# Side-chain swaps in a minibinder for an AsnC-type protein

The target is an HTH asnC-type domain-containing protein from the TACK group of archaea.

Target sequence: MAMMRAHDASNRRELDEELLRILEEDCTLTYQEMARRVGRSLWAVRYRVEALRRSGAIKGCRAAVDYKSMGYDKVVLFFNIPPEHMREALEFMKSQSIIKSISMISGDKRFVVTMVGKSIDDIRKFIVDNLTKYKIYDAELDIVIDEIK

The starting design, a 93-residue minibinder: MRRITFREFLRDHARIGPDHVIVRLEPEEVERLGEALRRSGVSPEAVVRLAEDEIEIKSPPFRSDEEAEHFALQTFLAVLFAQALLRAEAARQ

Every structure and effect on binding described here comes from computation, not experiment.

The binder lays its third helix across a target helix and the neighboring strands. Binder L73, Q74 and L77 follow the target helix from R124 to T132, while F81 sits among target V75, I120, I123, R124, I127 and L141. Binder L80, A84, L85 and A88 line up along target L141, I143 and I145.

Polar contacts border this greasy patch. Binder R87 forms a salt bridge with target D142 and a hydrogen bond to the L141 backbone. Binder R3 pairs with target E140 and D142, and the backbone of binder S40 and G41 hydrogen-bonds to target R124.

Each candidate is compared with the working design, meaning the best one so far.

## 1. Positions 78, 80 and 87

Following swaps of A to L at position 78, L to E at 80 and R to V at 87, the binder is predicted to bind about as strongly as before. L78 rests against target R124 and V128, but E80 only grazes target L141, and V87 loses the arginine's polar links. Gains and losses may cancel. The starting design stays.

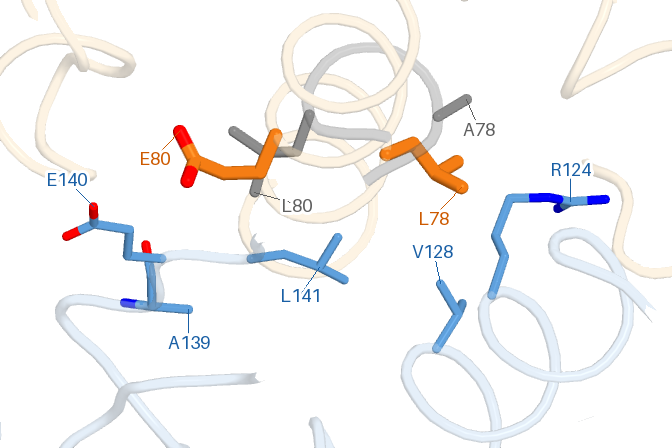
L to E at 80 and A to L at 78 (old side chains gray, new orange), with target R124, V128 and L141 in blue. Each close-up shows one of several predicted models, with close polar atoms joined by dashes; some don't hold up in repeat predictions, and the text doesn't count them.

## 2. Positions 81 and 91

With the working design as the baseline, F to D at position 81 plus A to P at 91 lowers predicted affinity sharply. No reliable bound arrangement emerges, so any explanation is inference. Aspartate would put a charge in the target's hydrophobic pocket, and proline could distort the end of the binder's helix.

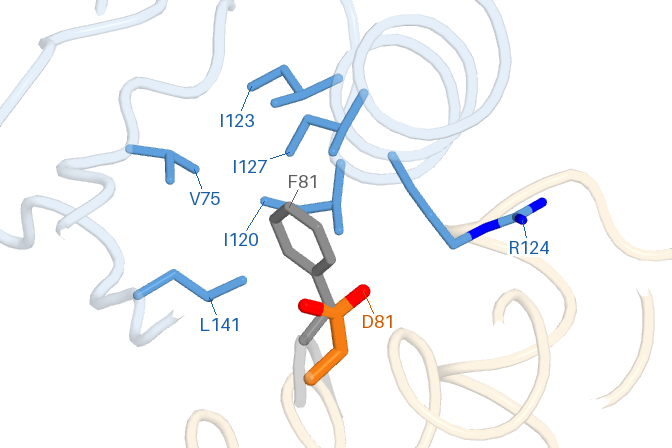
F to D at 81, overlaid on the earlier pose, among target V75, I120, I123, I127 and L141.

## 3. Positions 81 and 84

For the candidate with F to Q at position 81 and A to I at 84, computed affinity falls steeply. Its placement is uncertain. Polar glutamine probably replaces the ring poorly, and isoleucine may crowd the spot where alanine meets target I143.

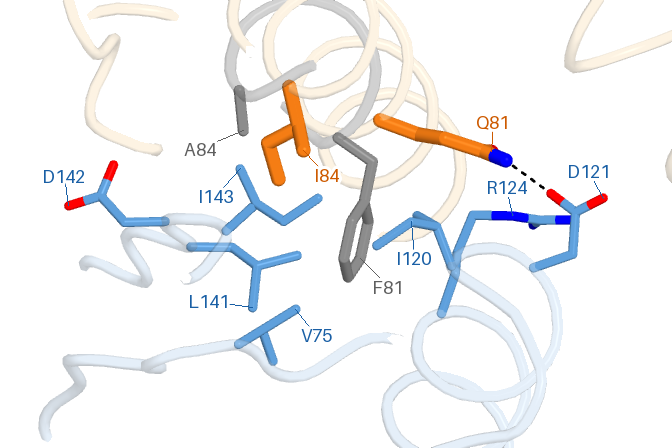
F to Q at 81 and A to I at 84, near target I120, L141 and I143.

## 4. Positions 3 and 81

Swapping R to E at position 3 and F to M at 81 seems to hurt predicted binding. The new contacts cannot be trusted, but E3 would face acidic target E140 and D142, the arginine's former partners. Methionine is greasy, yet may fill the pocket less well than a rigid ring.

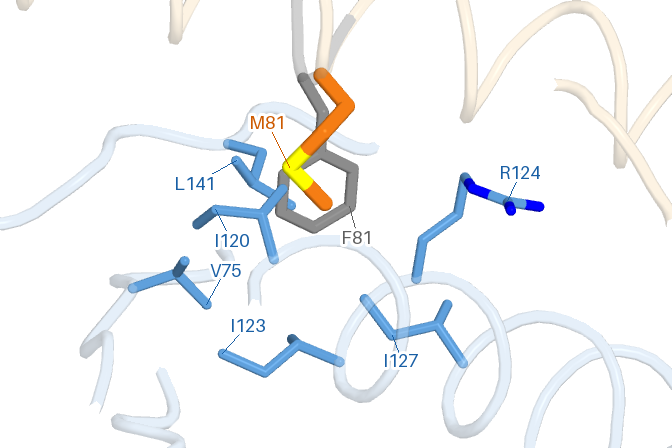
F to M at 81, with target V75, I120, I123, I127 and L141.

## 5. Positions 81, 85 and 92

The candidate with F to L at position 81, L to D at 85 and R to N at 92 looks like a step backward in the predictions. It finds no dependable fit. Leucine may underfill the pocket, and aspartate would offer target I143 little to pack against. The original R92 only brushes target I145. The starting design remains the working design.

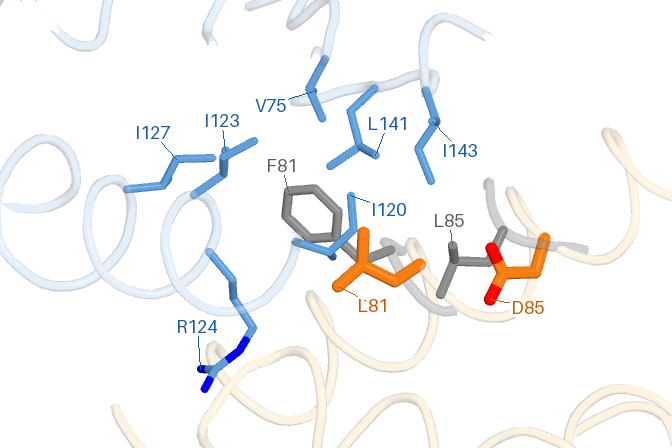
F to L at 81 and L to D at 85, overlaid on the earlier pose, near target I120, L141 and I143.

## 6. Position 78

Following a swap of A to Y at position 78, the binder is predicted to bind far more strongly. Alanine hardly reaches target R124, whereas tyrosine lies against both R124 and V128, probably covering nonpolar surface left open before.

Elsewhere, binder A36 meets target R124, R39 meets target D121, and E66 pairs with target K135, while R3 lets go of target E140. As the only swap, Y78 earns the credit, and it is carried forward.

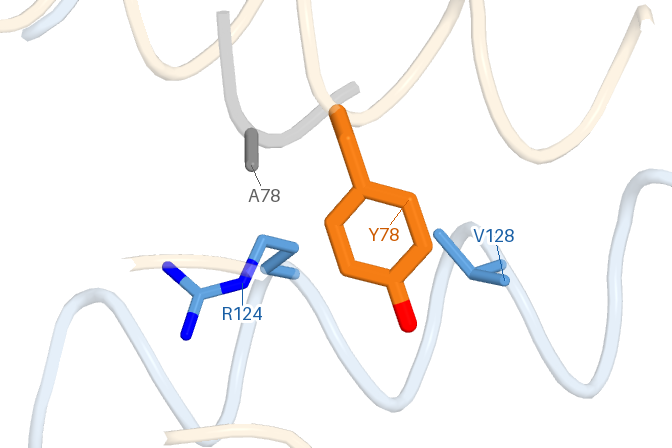
A to Y at 78, beside target R124 and V128.

## 7. Positions 81 and 87

Against the new working design, F to M at position 81 with R to H at 87 greatly lowers modelled affinity. The complex is too uncertain to read. The pocket loses its ring again, and histidine, shorter and mostly neutral, is unlikely to keep the salt bridge to target D142.

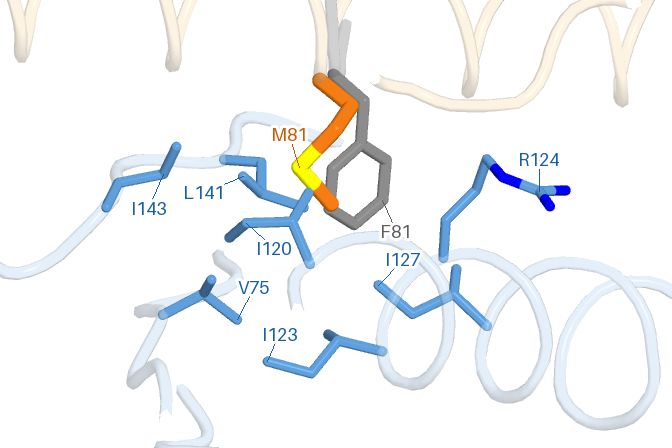
F to M at 81, surrounded by target I120, I123, I127 and L141.

## 8. Positions 78 and 84

For Y to E at position 78 combined with A to L at 84, expected affinity drops a long way. No convincing fit is found. The ring covering target R124 and V128 is gone, and leucine may be too large where alanine tucks against target L141 and I143.

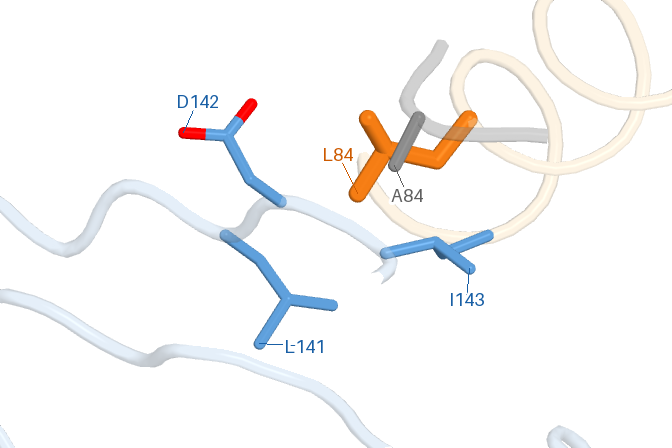
A to L at 84, next to target L141, D142 and I143.

## 9. Positions 81, 87 and 88

Swapping F to M at position 81, R to S at 87 and A to Q at 88 seems to hurt computed binding badly. The binder's position is unresolved. Besides the loss of the ring, serine is probably too short to reach target D142, and glutamine brings a polar group toward target I143.

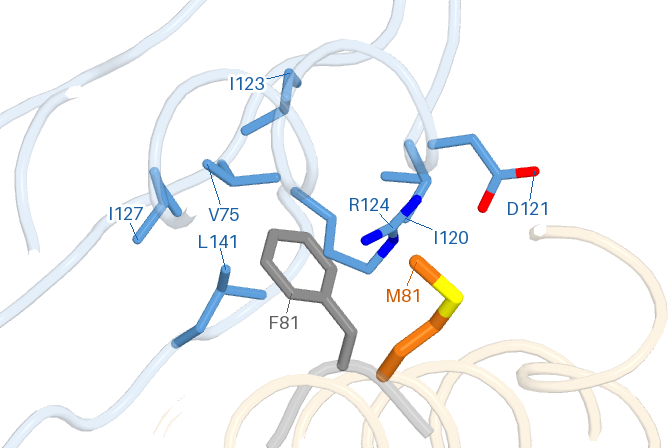
F to M at 81, shown with target V75, I120, R124 and L141.

## 10. Positions 14, 85 and 88

The candidate with A to L at position 14, L to E at 85 and A to Y at 88 looks like a large predicted improvement. E85 keeps leucine's contact with target I143 and adds I120, presumably through its carbon stem, despite the like charge of target D121 nearby. Y88 retains target I143, reaches I145 and hydrogen-bonds to target K68.

Position 14 has no lasting target contact either way, and binder A36 stops packing against target R124. No single swap can be credited, and all three enter the working design.

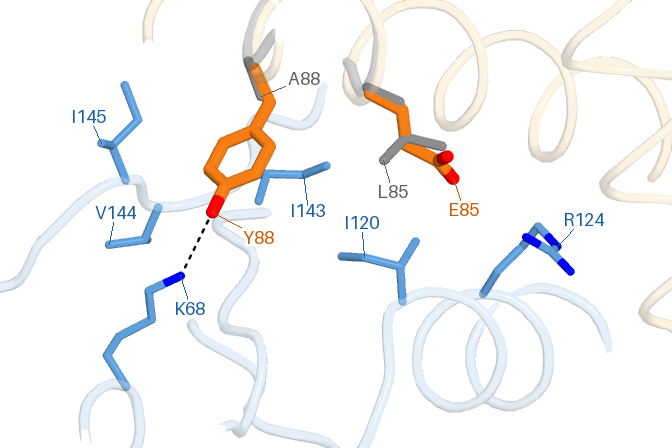
A to Y at 88 and L to E at 85, with target K68, I120, I143 and I145.

## 11. Positions 36 and 88

Following A to T at position 36 and Y to D at 88, the binder is expected to bind more weakly. T36 leans on target R124 in place of a backbone hydrogen bond. D88 still touches target I143 but loses K68 and I145, and binder A84 slips off target L141. A charge beside that greasy strand may be costly, though either swap could be responsible.

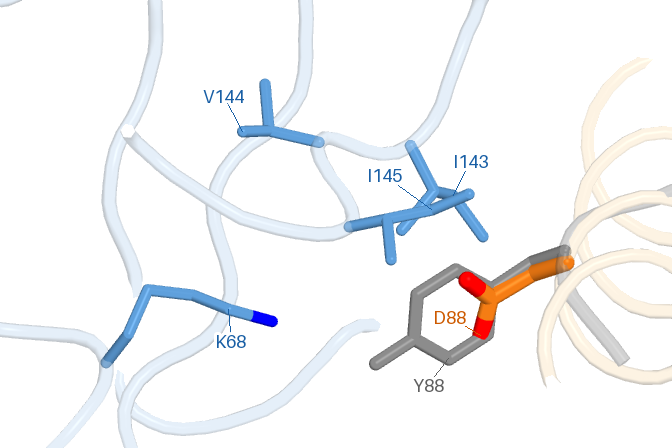
Y to D at 88, near target K68, I143 and I145.

## 12. Positions 77 and 88

Relative to the working design, L to I at position 77 with Y to A at 88 raises predicted affinity. I77 touches target I127 and V128 just as leucine does. A88 keeps only target I143, while binder L73 gains target K135.

These contacts do not readily explain the gain, but they suggest that tyrosine at 88 is dispensable. Both swaps are kept.

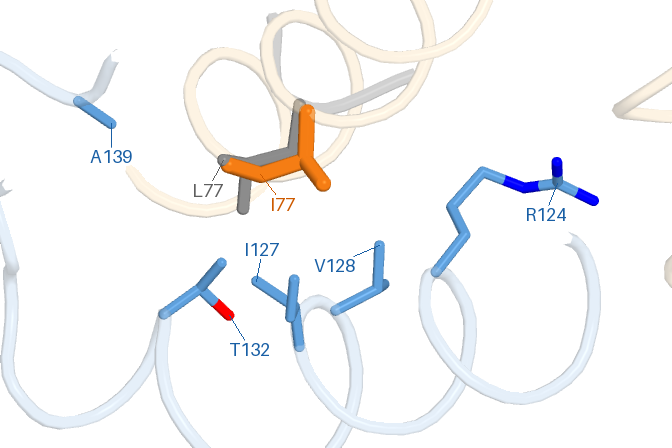
L to I at 77, beside target R124, I127 and V128.

## 13. Positions 81 and 85

For the candidate with F to Y at position 81 and E to W at 85, modelled affinity falls heavily. Y81 holds target I120 but loses I123, R124, I127 and L141, while W85 keeps glutamate's packing partners. Salt bridges to target D121 and K135 also disappear. The pocket may reject tyrosine's hydroxyl, or bulky tryptophan may shift the helix.

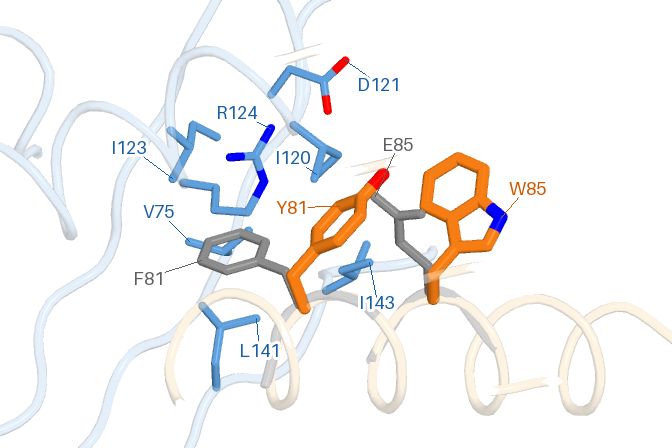
F to Y at 81 and E to W at 85, with target I120, I123, L141 and I143.

## 14. Positions 36, 58 and 73

Swapping A to G at position 36, K to R at 58 and L to F at 73 seems to weaken predicted binding. G36 preserves the backbone bond to target R124, and position 58 stays off the interface. F73 keeps target T132 but trades K135 for I136. Binder H70 loses its hydrogen bond to target T132, and E85 leaves target I120, perhaps because the larger ring disturbs how the helix sits.

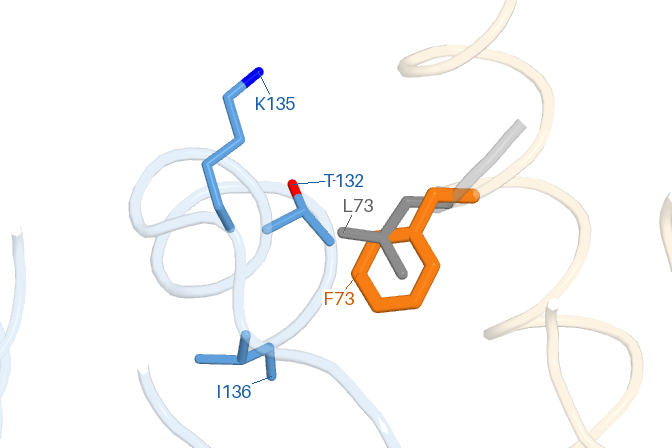
L to F at 73, near target T132, K135 and I136.

## 15. Positions 36 and 40

Honestly, A to G at position 36 with S to D at 40 looks like a wash in the predictions. G36 again keeps its backbone bond. D40 turns serine's hydrogen bond with target R124 into a salt bridge, but sits near acidic target D121, so attraction and repulsion may balance. Neither swap is kept.

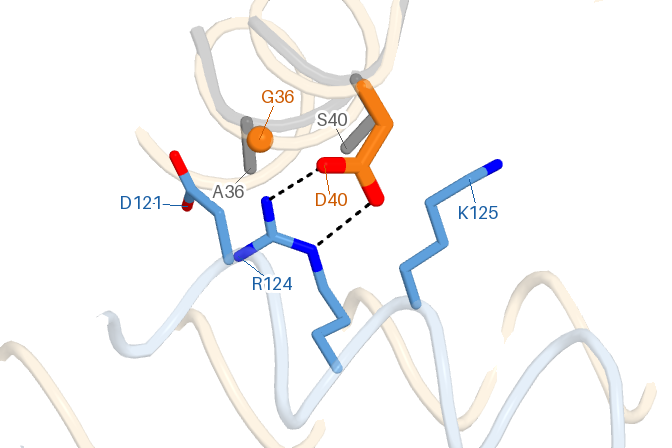
S to D at 40 and A to G at 36, with target D121, R124 and K125.

## 16. Position 74

Following Q to M at position 74, computed binding is about as strong as before. Both side chains rest on target V128 and T132, suggesting that their similar length matters more here than polarity. Q74 stays.

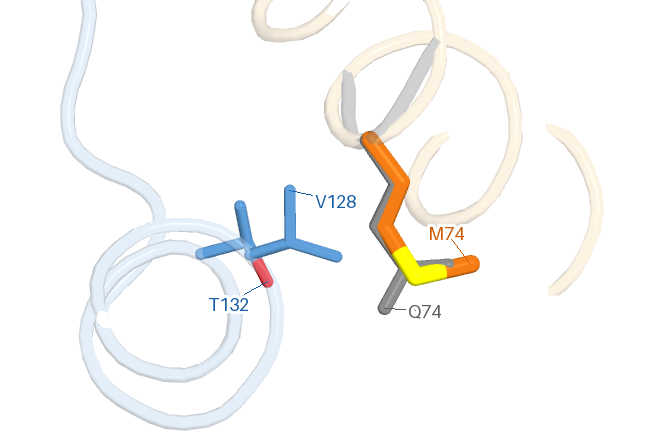
Q to M at 74, against target V128 and T132.

## What this target wants

The best design overall is candidate 12, predicted to bind far better than the start. It carries A to L at position 14, L to I at 77, A to Y at 78 and L to E at 85.

Final sequence: MRRITFREFLRDHLRIGPDHVIVRLEPEEVERLGEALRRSGVSPEAVVRLAEDEIEIKSPPFRSDEEAEHFALQTFIYVLFAQAELRAEAARQ

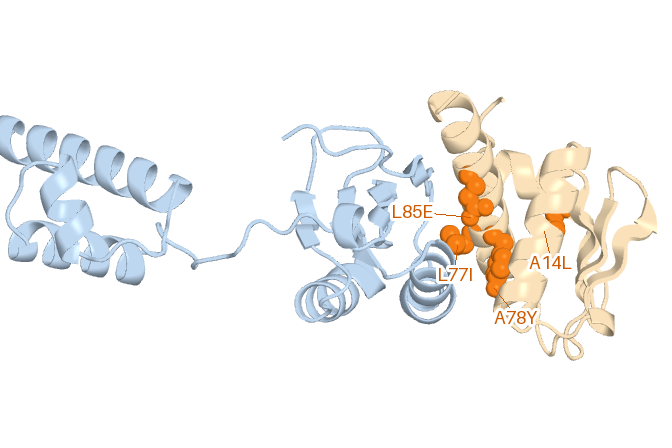
The final complex, with the target pale blue, the binder pale orange and side chains that differ from the start as orange spheres.

The predictions favor a binder helix with phenylalanine at 81, seated among target I120, I123, I127 and L141, and tyrosine at 78, covering target R124 and V128. Y78 is the only gain traced to a single swap. Every candidate replacing F81 fares worse, although each carries other swaps too.

Around that core, the favored binder has aliphatic side chains at 73, 77 and 80 and a small alanine at 84. Glutamate is accommodated at 85, alanine suffices at 88, and 74 takes glutamine or methionine. At the rim, binder R3 and R87 pair with target D142, R39 with target D121, and E66 with target K135.

On the less direct evidence of combined swaps, the predictions disfavor polar or nonaromatic replacements at 81, extra bulk at 73 or 84, aspartate at 85 or 88, and an acid at 3 facing the target's acidic strand.